Scientist: The target is Resistin like beta, with this sequence: MKSSRTLTSYKMKHTSCLLIFISLLQLMTPGSSQCSLDSVVNKRIQEALKEYKPSIPTKTFSCVSITSSGRLSSCPAGMVVTGCACGNACGSWDVRGTTTCHCQCSKIGWTTARCCHLA

The starting minibinder is: DLDKQAKQEMKLFEKAVSSPEMAKFLQRIFVRAFKAIMRGDADGIGRLEREVKRAIRKTKDKKDKRALRVVYRALRVVRVLLENQ

All structures and outcomes here are computed predictions, not laboratory measurements.

What does Leu75→Tyr do in the binder's fourth helix?

Colleague: Leu75 rests against target Phe21. The mutant is predicted to bind far worse and has no reliable pose. Tyrosine may be too large for the space beside that ring.

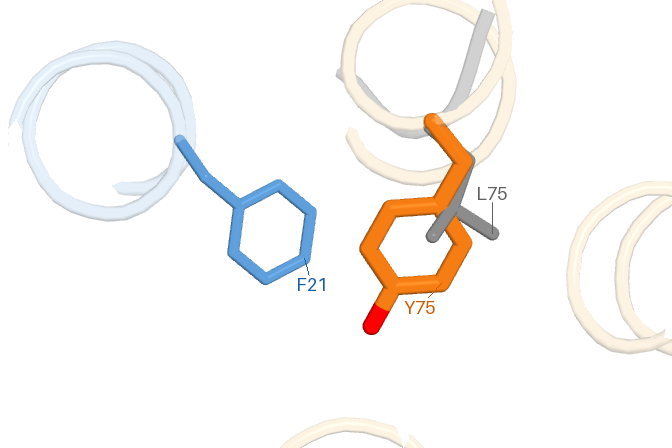
Leu75→Tyr overlaid on the parent's pose near Phe21, with the old side chain gray, the new one orange and the target blue. Each close-up shows one of several predicted models, with close polar atoms joined by dashes; the text counts only contacts that most of the models share.

Scientist: And Val77→Leu, in the same helix?

Colleague: Val77 sits among target Leu24, Ile45, Phe61 and Thr82. The predicted effect is negative, and the binder's placement becomes uncertain. Both side chains are hydrophobic, so this pocket probably selects for size or shape.

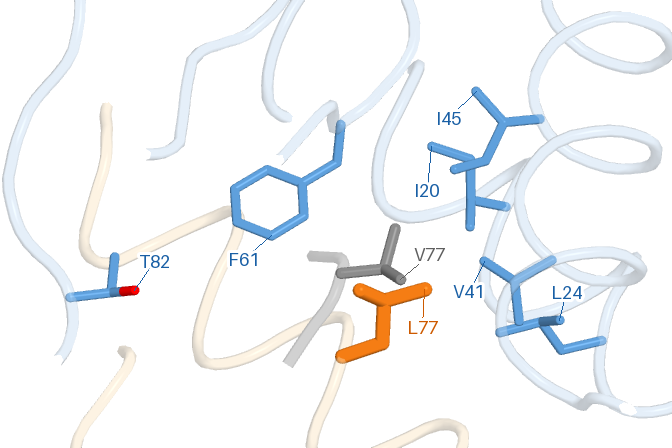
Val77→Leu amid target Leu24, Ile45, Phe61 and Thr82.

Scientist: What about Glu9→Arg/Lys65→Arg/Val71→Met?

Colleague: Glu9, in helix 1, grazes target Ile22, Leu25 and Gln26. In helix 4, Lys65 has no regular partner, and Val71 touches target Leu25. Predicted binding is essentially unchanged, so the parent stays. Met71 adds target Phe21 and Met28, but both arginines only skim the surface, and binder Met38 loses target Leu18. Gains and losses may cancel.

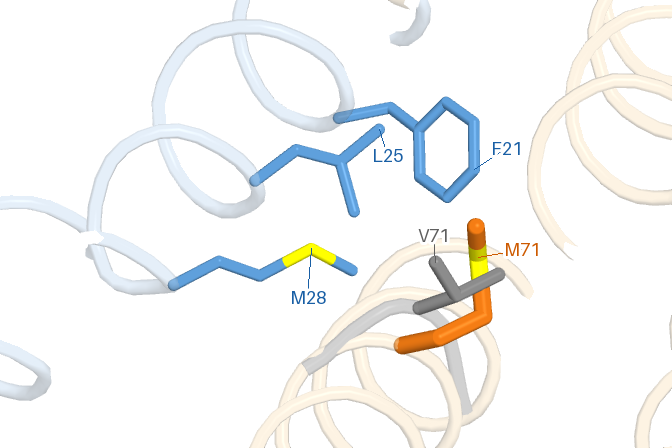
Val71→Met beside target Phe21, Leu25 and Met28.

Scientist: How does Ala33→Met/Val70→Asn/Leu82→Ile fare?

Colleague: Ala33, in helix 2, meets target Phe21. In helix 4, Val70 touches target Leu27 and Met28, and Leu82 touches target Cys17. The predicted effect is strongly negative, with no dependable pose. Methionine could crowd the ring, or asparagine could bury a polar group among hydrophobic ones, but the changes can't be separated.

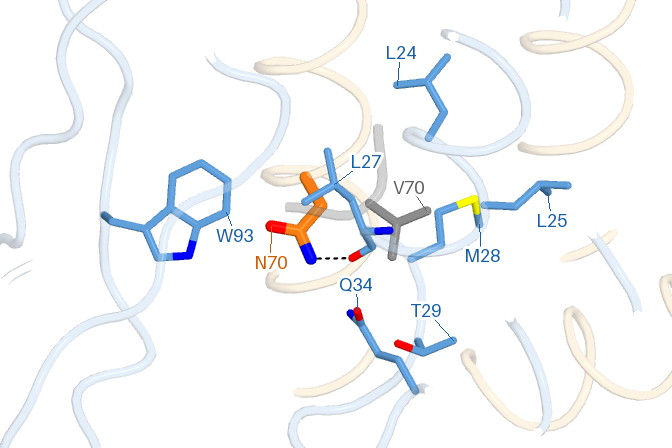
Val70→Asn near target Leu24, Leu25, Leu27 and Met28.

Scientist: What happens with Arg73→Thr?

Colleague: Arg73, in helix 4, lies against target Leu37 and Gly83 and forms a salt bridge with target Asp38. The predicted effect is neutral, and the change isn't kept. Thr73 retains only Leu37, suggesting that the salt bridge contributes little overall.

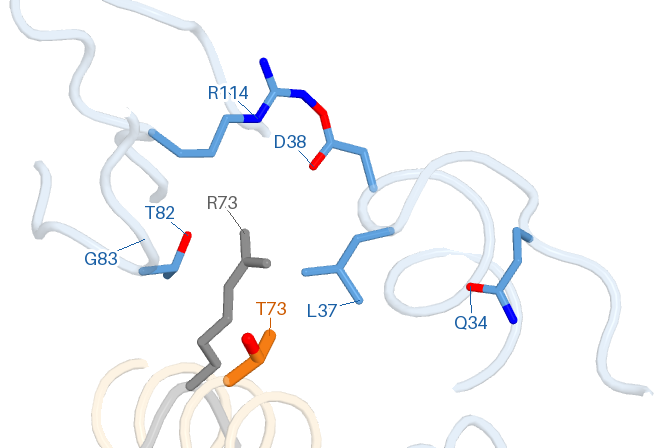
Arg73→Thr with target Leu37, Asp38 and Gly83.

Scientist: And Gln5→Leu/Arg76→His/Gln85→Asn?

Colleague: Gln5, in helix 1, touches target Ile22. Arg76, in helix 4, hydrogen-bonds to the target backbone at Val81 and Thr98, and the terminal Gln85 bonds to target His14. This mutant is predicted to bind worse and can't be placed confidently. Shorter side chains at 76 and 85 may fail to reach their partners.

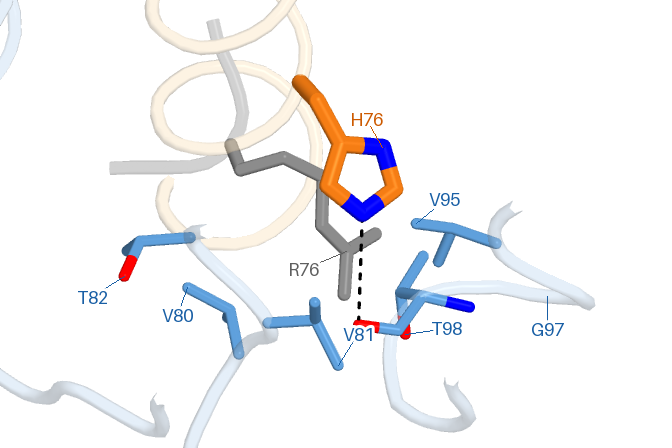
Arg76→His near target Val81, Thr82 and Thr98.

Scientist: What comes of Lys53→Gln/Arg69→Gln/Arg73→Met?

Colleague: Lys53, in helix 3, touches target Asp94 and bonds to the backbone of target Val95. Arg69, in helix 4, meets target Gly91 and Trp93, while Arg73 pairs with target Asp38. The mutant is predicted to bind better and becomes the parent. Gln69 hydrogen-bonds to the Trp93 backbone, Met73 settles against target Thr82 and Gly83, and Gln53 has no consistent contact. Neutral side chains may be easier to bury here, though no single change can take the credit.

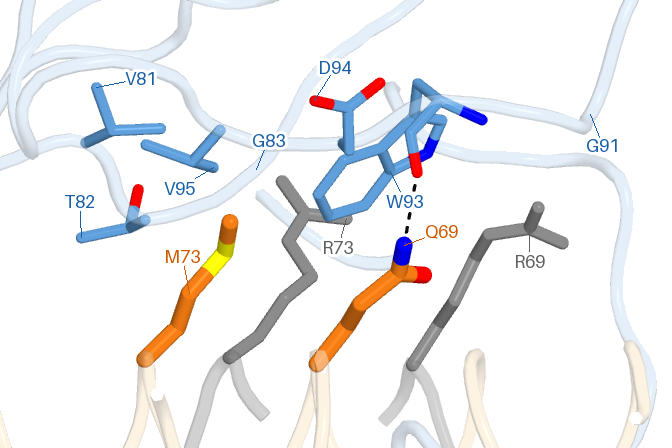
Arg73→Met/Arg69→Gln beside target Thr82, Gly83, Gly91 and Trp93.

Scientist: From that parent, what about Met73→Leu/Ala74→Val?

Colleague: Met73 contacts target Thr82 and Gly83, and its neighbor Ala74 faces target Phe21 and Leu24. Here the predicted effect is negative. Leu73 keeps only Thr82, while Val74 has the same partners as alanine. Valine may crowd a tight spot, or leucine may lack methionine's reach.

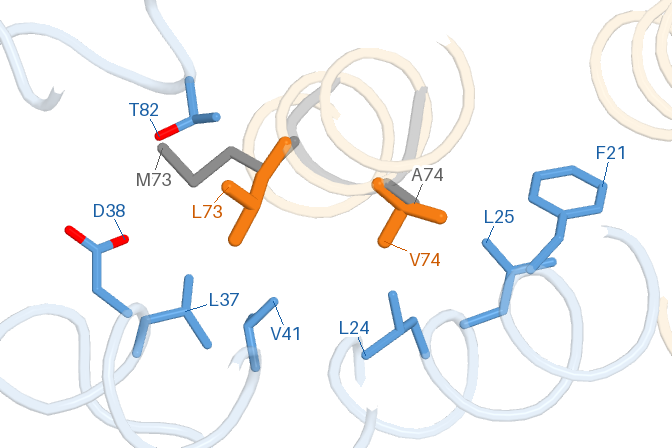
Met73→Leu/Ala74→Val near target Phe21, Leu24 and Thr82, with the parent overlaid on the mutant's pose.

Scientist: How about Arg39→Asp/Leu75→His?

Colleague: Arg39, in helix 2, brushes target His14, and Leu75 leans on target Phe21. Predicted binding is about the same, so neither change is kept. Asp39 remains peripheral, and His75 still meets Phe21. Histidine is smaller than tyrosine, which may explain why it is tolerated.

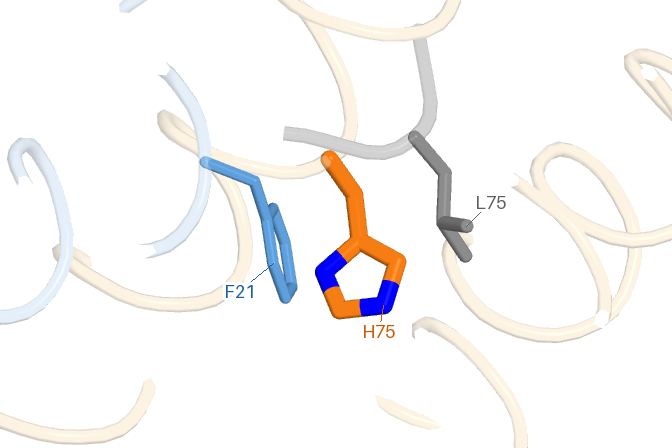
Leu75→His next to target Phe21.

Scientist: And Lys62→Asn?

Colleague: Lys62, in helix 4, makes no lasting contact with the target. The predicted effect is negligible, and the parent stands. Asn62 finds no partner either, as expected outside the interface.

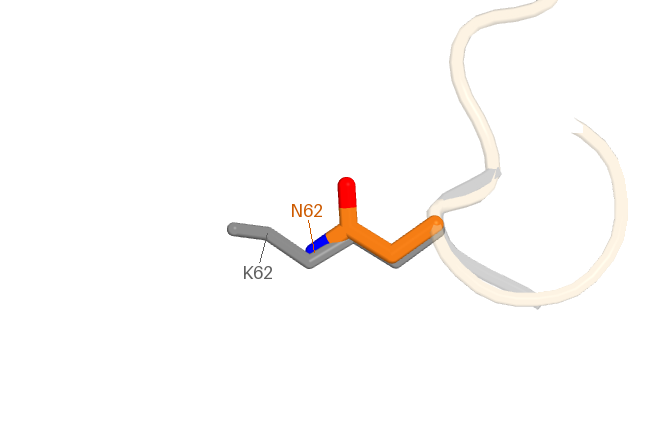
Lys62→Asn, with the parent overlaid on the mutant's pose and no target residue close enough to draw.

Scientist: What does Ala16→Trp/Tyr72→Phe do?

Colleague: Ala16, in helix 1, touches target Met28. Tyr72, in helix 4, only grazes target Thr98 in this parent. The mutant is predicted to bind far better, and both changes carry forward. Trp16 spreads across target Met28, Thr29 and Pro30, and Phe72 presses on target Val95. Binder Phe34 also gains target Phe21 and Ile22. More buried hydrophobic surface is a plausible reason, but either change could be responsible.

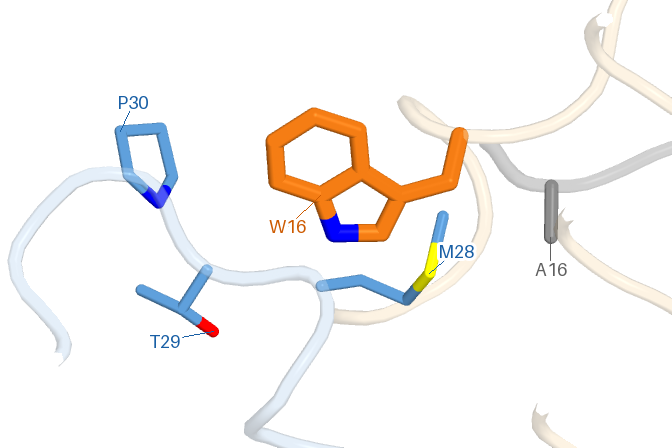
Ala16→Trp with target Met28, Thr29 and Pro30.

Scientist: What about Arg76→Leu?

Colleague: Arg76 lies along target Val80 and Thr82 while bonding to the target backbone at Val81 and Thr98. The predicted effect is large and negative. Leu76 keeps only Val80. Its side chain can't donate hydrogen bonds, so the loss of those backbone anchors probably matters.

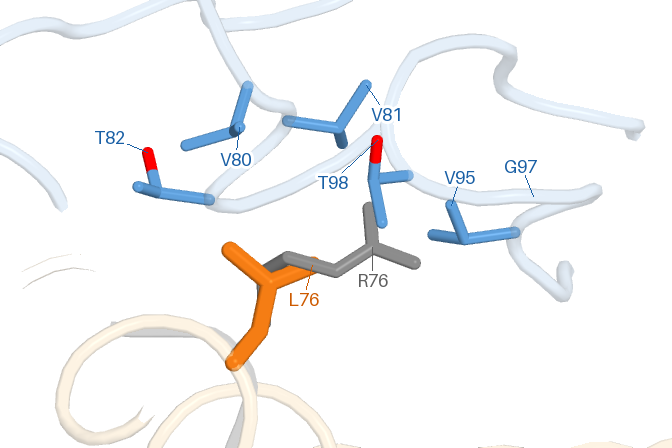
Arg76→Leu among target Val80, Val81, Thr82 and Thr98.

Scientist: And Phe72→Lys?

Colleague: Phe72 rests on target Val95. With lysine, the design is predicted to bind much worse, and no trustworthy pose emerges. Replacing the ring likely removes hydrophobic packing and puts a charge where water has limited access.

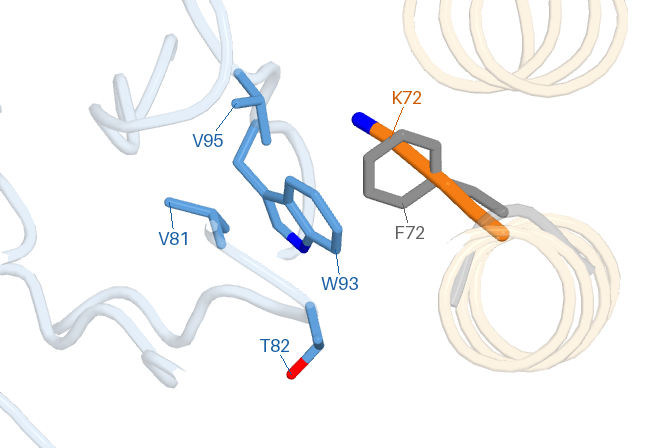
Phe72→Lys near target Thr82, Trp93 and Val95.

Scientist: How does Glu9→Phe/Met73→Val/Leu75→Tyr turn out?

Colleague: In this parent, Glu9 touches target Ile22, Met73 reaches target Leu24, Leu27, Leu37 and Thr82, and Leu75 meets target Phe21. The predicted effect is sharply negative. Phe9 adds target Leu25 and Gln26, and Tyr75 keeps Phe21, but Val73 touches only target Val41. Tyrosine is a suspect, given its earlier result alone, and lost packing at 73 may contribute.

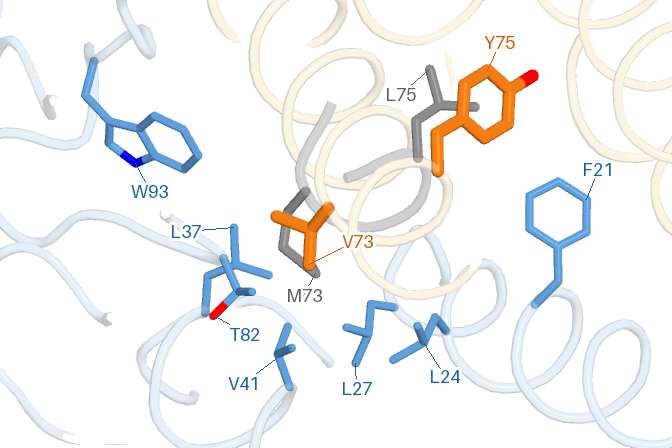
Met73→Val/Leu75→Tyr with target Phe21, Leu24, Leu37 and Val41.

Scientist: What happens with Arg76→Tyr/Leu81→Val?

Colleague: Arg76 holds the target backbone at Val81 and Thr98, and Leu81, late in helix 4, contacts target Ile20 and Leu118. This mutant is predicted to bind worse. The binder shifts: Tyr76 meets target Val80 and His117 and bonds to the Leu118 backbone, while binder Val81 contacts target Lys13 and Cys17. These new contacts apparently don't make up for the old ones.

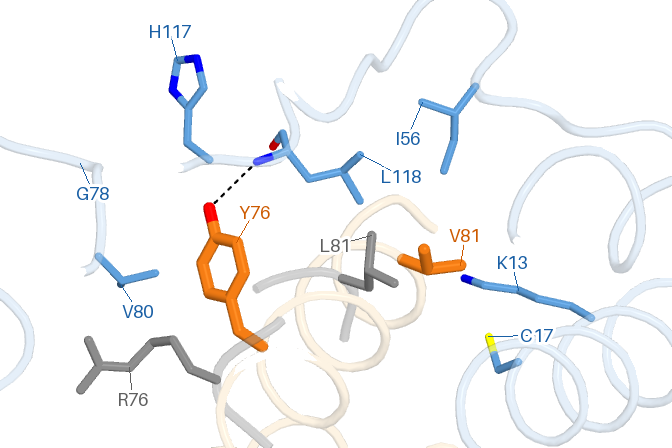
Arg76→Tyr/Leu81→Val near target Lys13, Cys17, Val80, His117 and Leu118.

Scientist: And Lys65→Ile?

Colleague: Lys65, early in helix 4, now touches target Ser92. The predicted effect is positive, and the change is kept. Ile65 only skims target Gly91 and Ser92, so its own contacts don't explain the gain. Binder Gln53 picks up target Val95 and binder Phe72 picks up target Thr82, perhaps reflecting a closer fit nearby.

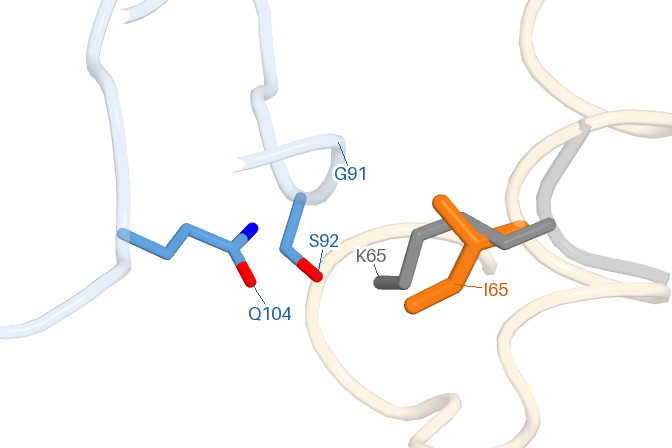
Lys65→Ile beside target Gly91, Ser92 and Gln104.

Scientist: Which design is best overall?

Colleague: The one carrying Ala16→Trp/Lys53→Gln/Lys65→Ile/Arg69→Gln/Tyr72→Phe/Arg73→Met. It is predicted to bind far better than the start, with a confidently modelled interface.

Its sequence is: DLDKQAKQEMKLFEKWVSSPEMAKFLQRIFVRAFKAIMRGDADGIGRLEREVQRAIRKTKDKKDIRALQVVFMALRVVRVLLENQ

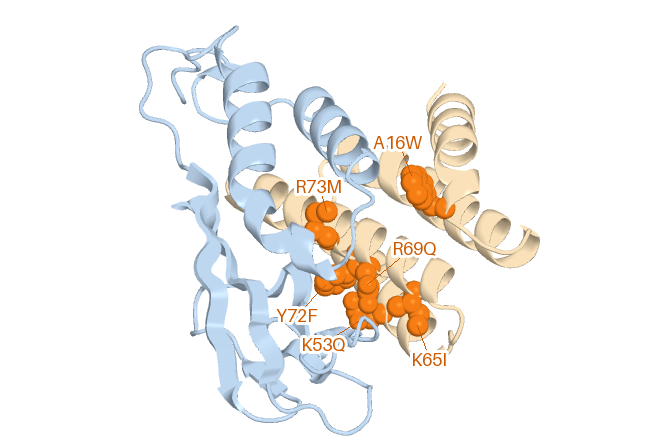
The final complex, with the target pale blue, the binder pale orange and the changed side chains as orange spheres.

Scientist: So what does this target want from a binder?

Colleague: The predictions favor a closely fitted hydrophobic face over target Leu18, Phe21, Leu24, Leu25 and Met28. Binder Phe13, Phe30, Phe34 and Ile37 supply bulk, while Ala33, Val70, Ala74 and Val77 fill what look like tighter spaces. Tryptophan at 16 and phenylalanine at 72 are favored as a pair, flexible methionine at 73 together with glutamines at 53 and 69, and isoleucine at 65 on its own.

Along the target's strands, the predictions favor hydrogen bonds to the backbone, with the clearest case for binder Arg76. Binder Arg57 also forms a salt bridge with target Asp94, though its worth is untested. The predictions argue against replacing Arg76, putting lysine at 72, enlarging 77 to leucine, or placing tyrosine at 75 against target Phe21.